Researcher: An arginine sits on a loop beside the strands that form this site. The target is a CheW-like domain-containing protein from Heyndrickxia, possibly one domain of it, and the binder is a nanobody, numbered sequentially.

Target: MKSNYVIFRVGDNDFGIEIQYVISIEKVTEITCLPQMPDYIKGITNLRGQMKGVIDAATLLFNQSIEIDESTRFLLLDIHQSDIALMVSKTNEILSIDEEEIKPIDSINATSEIFKGVALIDNRMISILNIEKLLSTLDALETVSAVHLG

Starting nanobody: DVQLVESGGGSVQAGGSLRLSCAASGKTFEILTMGWFRQAPGKEREGVAAGQIYKDKTYYADSVKGRFTVSLDNAENTVYLQMNSLKPEDTALYYCAAGNSLGLSKHWFSGVDYWGQGTQVTVSS

Modelled complex:
């Protein structure tokens, strides 16, 4: 069974999420920082007239920061009433990947829960995220979703 | 960074058929929806038909259902509009449209990010 995945880069690493969780792929817009939030919460931004919380994917996955440039993108996510934009270094492509090509990570610690597996496509290793699980582990998302900004 | 080029417009007698095509070039991998709008003289632009590139989901205006078919060729980044059983009221300037959003509107794009220049379709009675 094949599904479409948005393939994106965070630093030097390739990741994929199922396209069903992606509402839009946006160029970066001005981010307003929120004080006293976890480091992975970059702030809030206005996307198409709606305020969205911004998660820096490099901070979330590697405790680093994305340097914003012309290739930086927001992936607007549609998960559990959370209006979250995931900021990534760039979007590369959309690939159809067979579930059989995704090799699970069976004997790893708690970090394996956020990965569906790894796919090897054209000699590239693509880490397929379980994006619903990843976001469910973030305590601050309830705070960001509860912010009433207009 | 994305350009849309329409072709296939022209004149036809009522009851005839035309096929429009629109090729996208540039940074196209972020385009998630493509489709067609039209504008008749003295009228507001209206959506005609659209499709999601990576899903089998299409939308049609009620006035064209059963007569028009939208299709997409993802390998060529091209959307087509097959227009059958044409009527004089289909006379309009037809615009190709594309968006970076998926499935946000059951009838139209959630927002059009790119427009073509338009191709004229004229249906004589």

How do they meet?

Modeller: Structures and outcomes alike are computed, with each effect judged by a predicted interface's score and no lab measurement. That arginine, target Arg48, forms a salt bridge with Asp113 in the binder's CDR3, whose Asn100 and Leu102 pair backbone to backbone with target Ile25 and Ile23. In CDR1, Glu30 engages target Arg73 and Thr91, while Phe29 lies against target residues 91 to 93. In CDR2, Tyr54 meets target Asn4, Ile19 and Ile94.

Researcher: The first round makes Leu102Asn/Gly103Gln in CDR3. What happens?

Modeller: Predicted affinity increases, and this becomes the working design. Asn102 keeps the pairing with target Ile23 and adds a hydrogen bond to the backbone of target Val22. Gln103 rests on Ile23, where glycine made no lasting contact. Either addition could help anchor the loop.

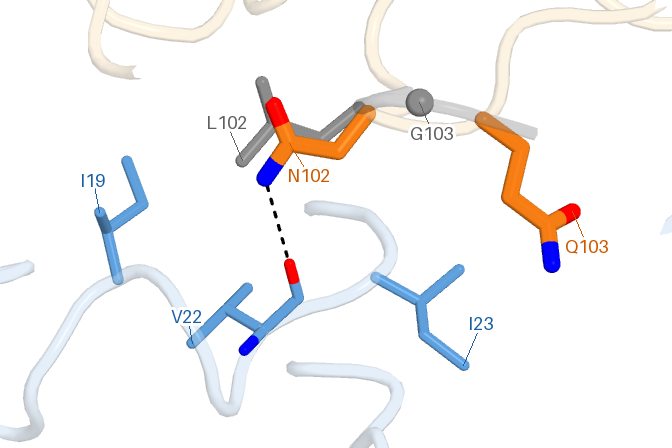
Leu102Asn/Gly103Gln near target Ile19, Val22 and Ile23, with old side chains gray, new ones orange and target residues blue. Only one of the repeated predictions is pictured each time, with dashes for its possible hydrogen bonds; some don't hold up in repeat predictions, and the text doesn't count them.

Researcher: What about Phe29Pro/Leu32Val in CDR1?

Modeller: It is predicted to bind far worse. Phe29 covered target residues 91 to 93 and Leu32 touched target Ile25, but the variant cannot be placed reliably. Proline might distort the loop, though its effect is inseparable from valine's.

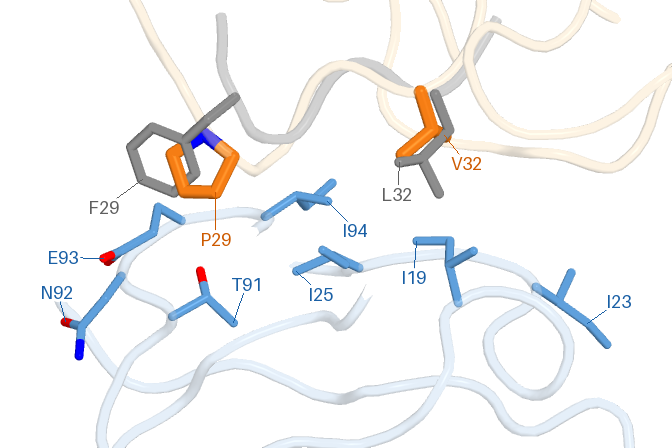
Phe29Pro/Leu32Val with target Ile25, Thr91 and Asn92.

Researcher: And Phe29Asn/Glu30Trp/Tyr54Trp, across CDR1 and CDR2?

Modeller: That is inferior by the score. Asn29 trades packing for a hydrogen bond to target Asn92's backbone, and Trp54 loses target Ile94. Trp30 leans on target Arg73 but gives up the salt bridge and the bond to Thr91, plausibly a costly exchange.

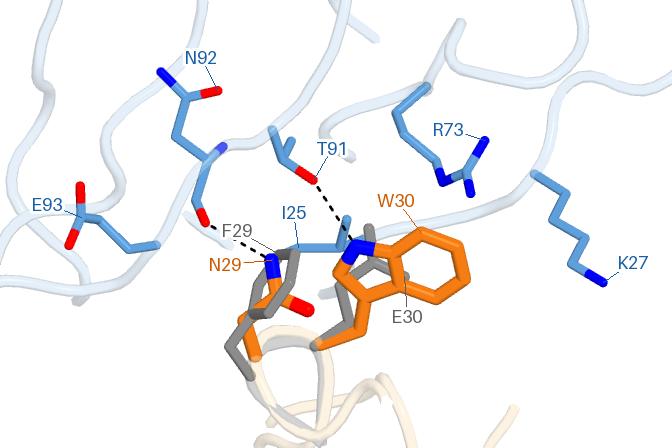
Glu30Trp/Phe29Asn with target Arg73, Thr91 and Asn92.

Researcher: How does Ile31Leu/Asn100Ser/Gly111Trp fare?

Modeller: It is superior by the score and is carried forward. Ser100 keeps the pairing with target Ile25 and adds another hydrogen bond to that backbone, which a short hydroxyl side chain may suit. Leu31 stays off the target, Trp111 only grazes target Arg48, and binder Ser101 loses a bond to target Ile23. No edit can take sole credit.

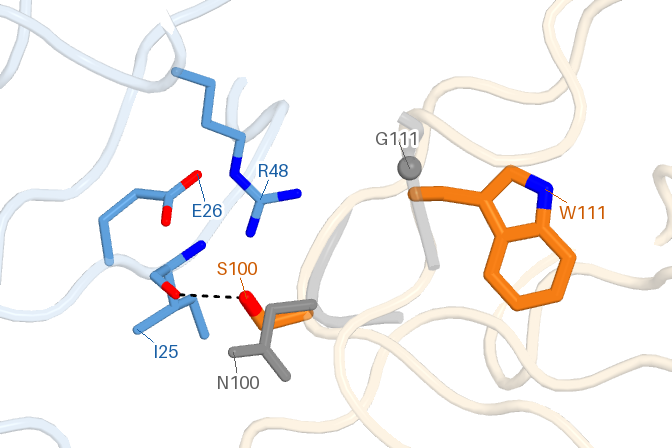
Asn100Ser/Gly111Trp with target Ile25, Glu26 and Arg48.

Researcher: What comes of Phe29Ala/Thr33Ala/His107Asn?

Modeller: Predicted affinity increases, so all three join the working design. Ala29 merely brushes the target where phenylalanine packed, and positions 33 and 107 make no lasting contact before or after. The contacts don't explain the gain, but the ring at 29 appears dispensable.

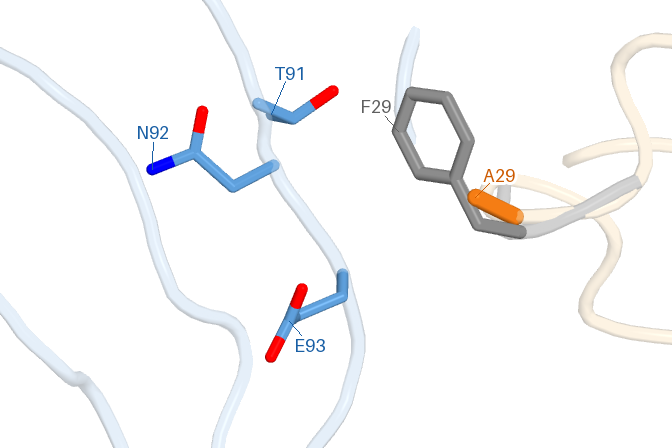
Phe29Ala with target Thr91, Asn92 and Glu93.

Researcher: Next is Tyr54Phe/Asn102Glu/Asp113His.

Modeller: Predicted affinity decreases sharply. Phe54 touches more of the target than tyrosine now does, but Glu102 drops the bond to target Val22. His113 replaces the Arg48 salt bridge with hydrogen bonds and packing, and binder Ser100 and Ser101 lose their own contacts with that arginine. Removing its acidic partner may contribute.

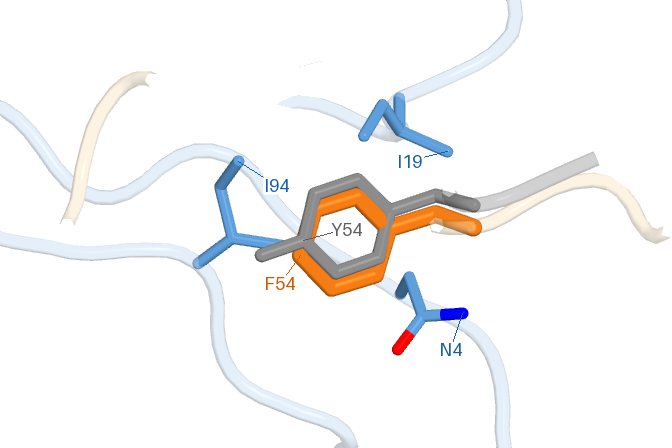
Tyr54Phe with target Asn4, Ile19 and Ile94.

Researcher: What does Glu30Asp/Trp108Ala/Trp111Tyr do?

Modeller: It is far inferior by the score. Asp30 retains the links to target Arg73 and Thr91, and Tyr111 settles against target Arg48, but binder Ser101 and Ser110 lose contact with Arg48. Trp108 has no lasting target contact, so it might instead support the shape of CDR3.

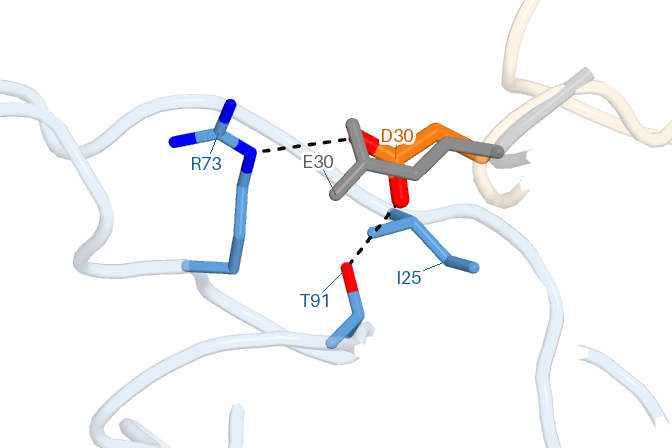
Glu30Asp with target Ile25, Arg73 and Thr91.

Researcher: And Glu30Asp/Tyr54Phe/Ser101Leu?

Modeller: This is predicted to bind much worse, which the contacts don't explain. Asp30 keeps its polar links, Phe54 adds target Asn4 and Ile19, Leu101 adds target Ile23, and binder Asp1 gains a salt bridge with target Lys27. Extra contacts alone don't ensure a better prediction.

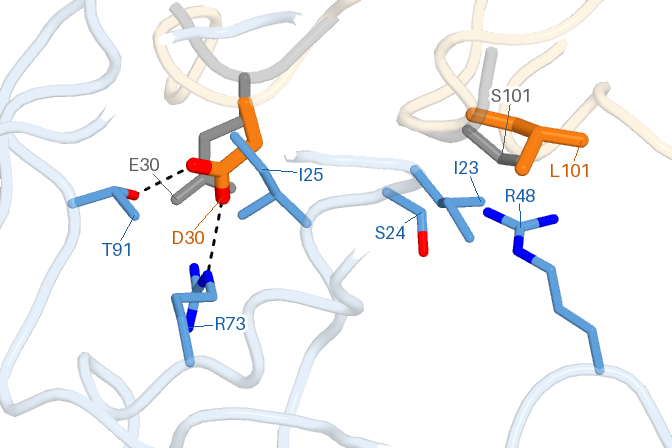
Glu30Asp/Ser101Leu with target Ile23, Arg48 and Arg73.

Researcher: How about Ala29Gly/Leu32Ile/Gln103Leu?

Modeller: Predicted affinity decreases. Gly29 still just skims the target, Leu103 still rests on target Ile23, and Ile32 shifts from target Ser24 to Ile25. Binder Ser100 loses its extra bond to Ile25, and both it and Ser101 let go of Arg48, suggesting the edits unsettle CDR3.

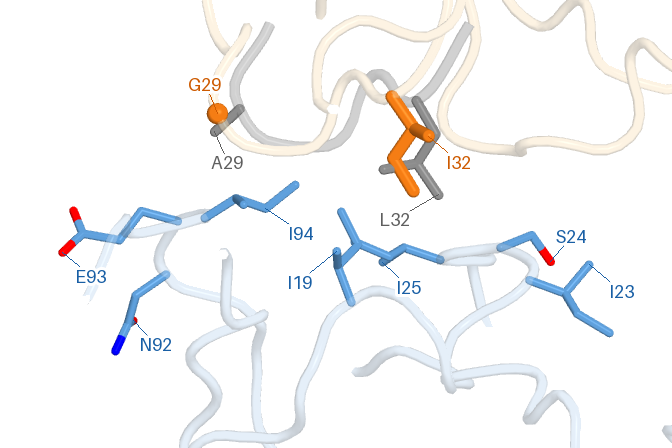
Leu32Ile/Ala29Gly with target Ser24, Ile25 and Glu93.

Researcher: What of Ser100Asn/Ser101Glu/Ser110Thr, all in CDR3?

Modeller: The design is predicted to bind far worse. Glu101 gains a salt bridge with target Arg48 and Thr110 keeps the backbone bond to it, but Asn100 retains only the backbone pairing with target Ile25. The new charge pair may not repay serine's lost hydrogen bonds.

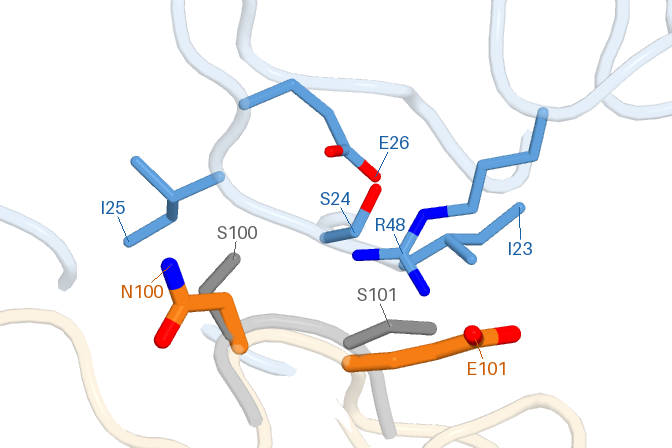
Ser100Asn/Ser101Glu with target Ser24, Ile25 and Arg48.

Researcher: Then Tyr54Asn/Ser100Val/Asp113Asn?

Modeller: By the score it is greatly inferior. Asn54 leaves target Ile94 for Asn4. Val100 keeps the pairing with target Ile25 but has no hydroxyl for further bonds, and neutral Asn113 hardly reaches target Arg48. Those polar losses are plausible causes.

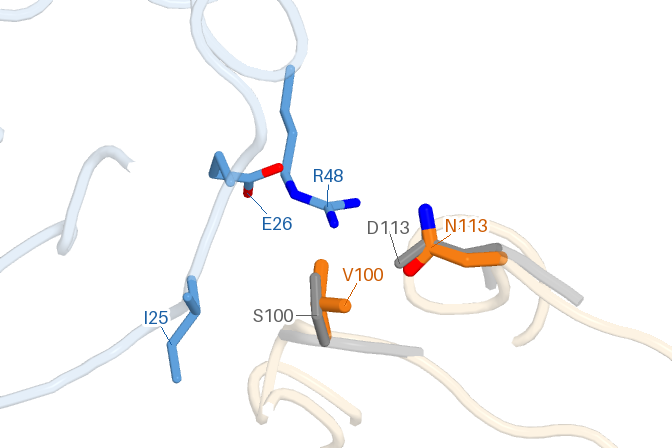
Ser100Val/Asp113Asn with target Ile25, Glu26 and Arg48.

Researcher: What follows from Tyr54Gln/Ser110Leu/Val112Met?

Modeller: Predicted affinity decreases greatly. Tyr54 lay against target Ile94, Ser110 made a backbone bond to target Arg48, and Val112 grazed it. The variant has no dependable binding position, so the cause stays open.

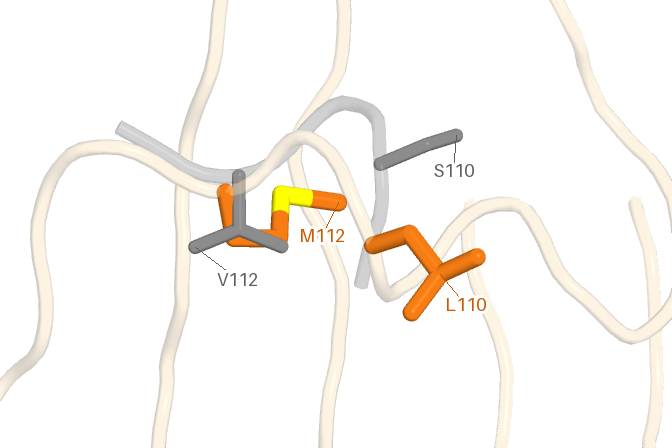
Ser110Leu/Val112Met overlaid on the working design's pose, with no target residue near enough to draw.

Researcher: And Gln52Asp/Asn102Leu/Phe109Asn/Trp111Arg?

Modeller: It is predicted to bind much worse. Positions 52 and 109 remain off the target. Leu102 loses asparagine's hold on target Val22 and Ile23, and binder Ser100 no longer pairs with target Ile25. Arg111 also puts positive charge beside target Arg48, so repulsion may compound the lost pairing.

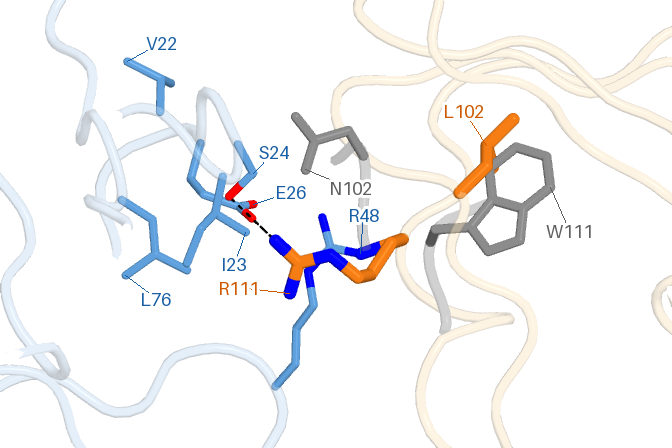
Trp111Arg/Asn102Leu with target Val22, Ile23 and Arg48.

Researcher: How does Lys55Arg/Ser100Thr/Ser101Thr compare?

Modeller: It is about level by the score, and the working design stays. Thr100 reproduces serine's hydrogen bonds, consistent with a small hydroxyl suiting this position. Thr101 adds a bond to target Ile23's backbone. In CDR2, Arg55 still meets target Gln20, now bonding to it, and bridges to target Asp78, without net benefit.

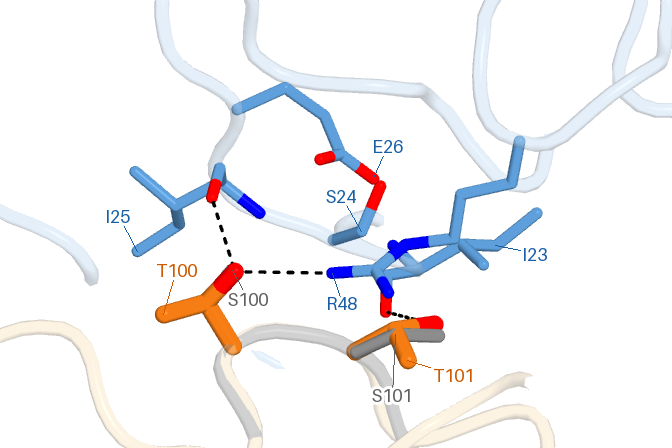
Ser100Thr/Ser101Thr with target Ile23, Ile25 and Arg48.

Researcher: What about Tyr54Val/Ser100Val/Asn102Leu/Asp113Gln?

Modeller: It is far inferior by the score, with no reliable placement. The edits remove the ring on target Ile94, the polar side chains beside target Val22 and Ile25, and the acid facing Arg48. Together that may leave too few anchors.

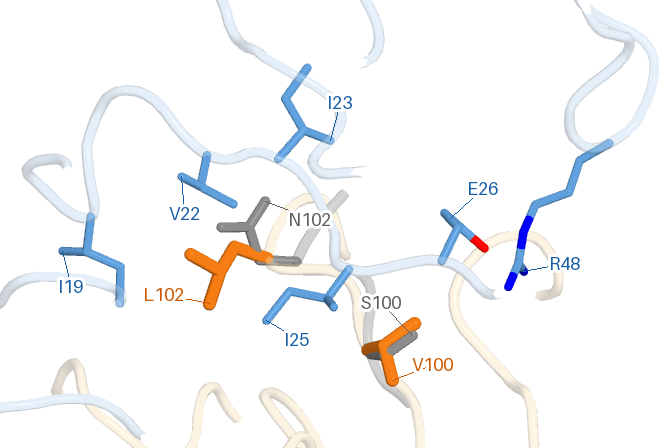
Ser100Val/Asn102Leu with target Val22, Ile23 and Ile25.

Researcher: And Leu32Met/Tyr54Glu/Ser100Arg/Val112Pro?

Modeller: Predicted affinity decreases. Met32 moves from target Ser24 to Ile19, Val22 and Ile25, Glu54 bonds to target Asn4, and Pro112 loses a faint touch on Arg48. Arg100 keeps both bonds to Ile25 but loses Arg48 and approaches target Lys27 and Arg73, where like charges probably repel.

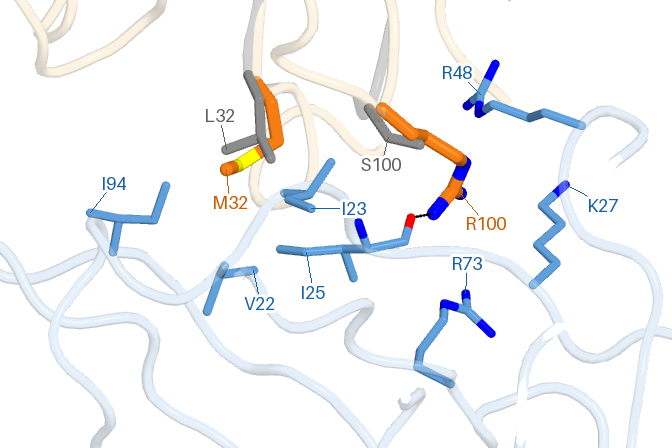
Ser100Arg/Leu32Met with target Ile25, Lys27 and Arg73.

Researcher: What happens with Leu32Ile/Lys55Arg/Gln103Gly/Asp113Glu?

Modeller: It is predicted to bind far worse and cannot be positioned with confidence. The original residues met target Ser24, Gln20, Ile23 and Arg48, respectively. Glu113 preserves the charge, but its extra length might matter, as might losing Gln103's packing.

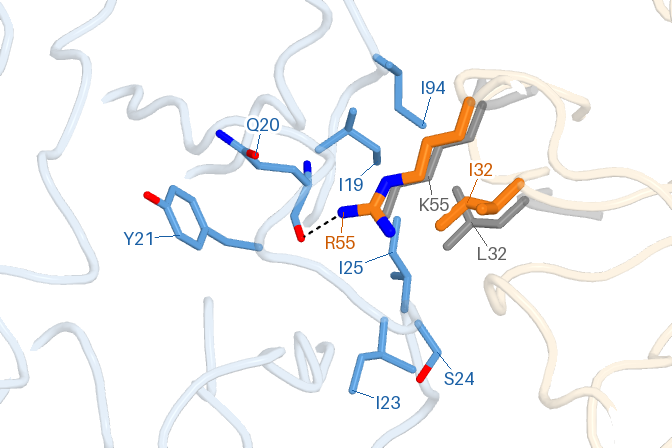
Leu32Ile/Lys55Arg with target Gln20, Ser24 and Ile25.

Researcher: And Thr28Ile/Lys106Glu/Phe109Lys/Ser110Leu?

Modeller: This is predicted to bind better and becomes the working design. Ile28 and Glu106 make no lasting contact, Lys109 and Leu110 only brush target Arg48, and positions 100 and 110 lose their hydrogen bonds to it. The contacts don't explain the gain, but those bonds seem dispensable, and Leu110 is tolerable in this combination.

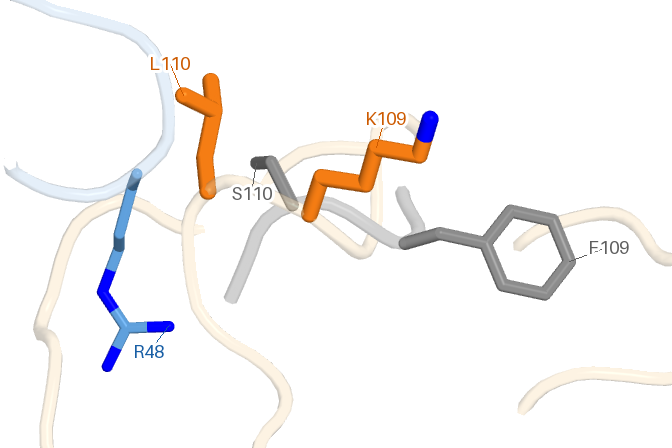
Ser110Leu/Phe109Lys with target Arg48.

Researcher: Which design is best overall?

Modeller: That one, far superior to the start by the score, with a confidently predicted interface. It carries Thr28Ile/Phe29Ala/Ile31Leu/Thr33Ala and, in CDR3, Asn100Ser/Leu102Asn/Gly103Gln/Lys106Glu/His107Asn/Phe109Lys/Ser110Leu/Gly111Trp.

Final nanobody: DVQLVESGGGSVQAGGSLRLSCAASGKIAELLAMGWFRQAPGKEREGVAAGQIYKDKTYYADSVKGRFTVSLDNAENTVYLQMNSLKPEDTALYYCAAGSSNQLSENWKLWVDYWGQGTQVTVSS

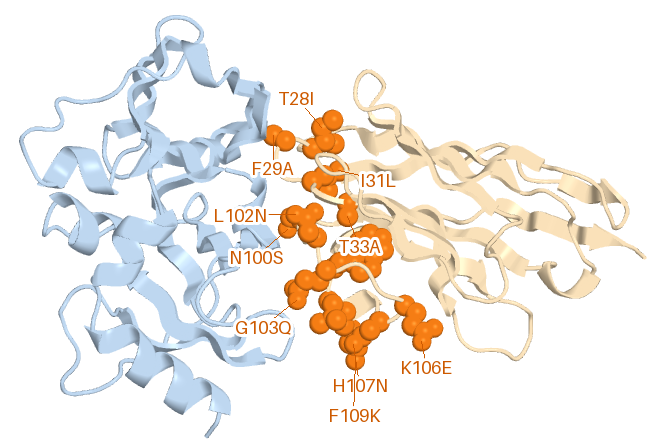
The final complex, target pale blue and binder pale orange, with side chains that differ from the start as orange spheres.

Researcher: What does this target want from a binder?

Modeller: The predictions favor a CDR3 that pairs its backbone with target Ile23 and Ile25. That goes with a small hydroxyl side chain at binder position 100, asparagine at 102 bonding to target Val22's backbone, and glutamine at 103 resting on Ile23. Serine at 101 lies against target Arg48, and threonine appears tolerable.

They also favor acids facing the target's positive charges: Glu30 for Arg73 and Asp113 for Arg48, with framework Asp1 meeting Lys27 in the final model. Binder Leu32 packs against target Ser24 and Ile25, and Tyr54 against target Asn4 and Ile94, while alanine suffices at 29.

The predictions disfavor arginine at 100 or 111, near the target's own positive charges, and combinations that remove the polar side chains at 100 and 102. Every variant replacing Glu30, Leu32, Tyr54 or Asp113 is predicted to bind worse, even with conservative substitutions. Since edits always come in groups, these preferences for single positions remain inferences.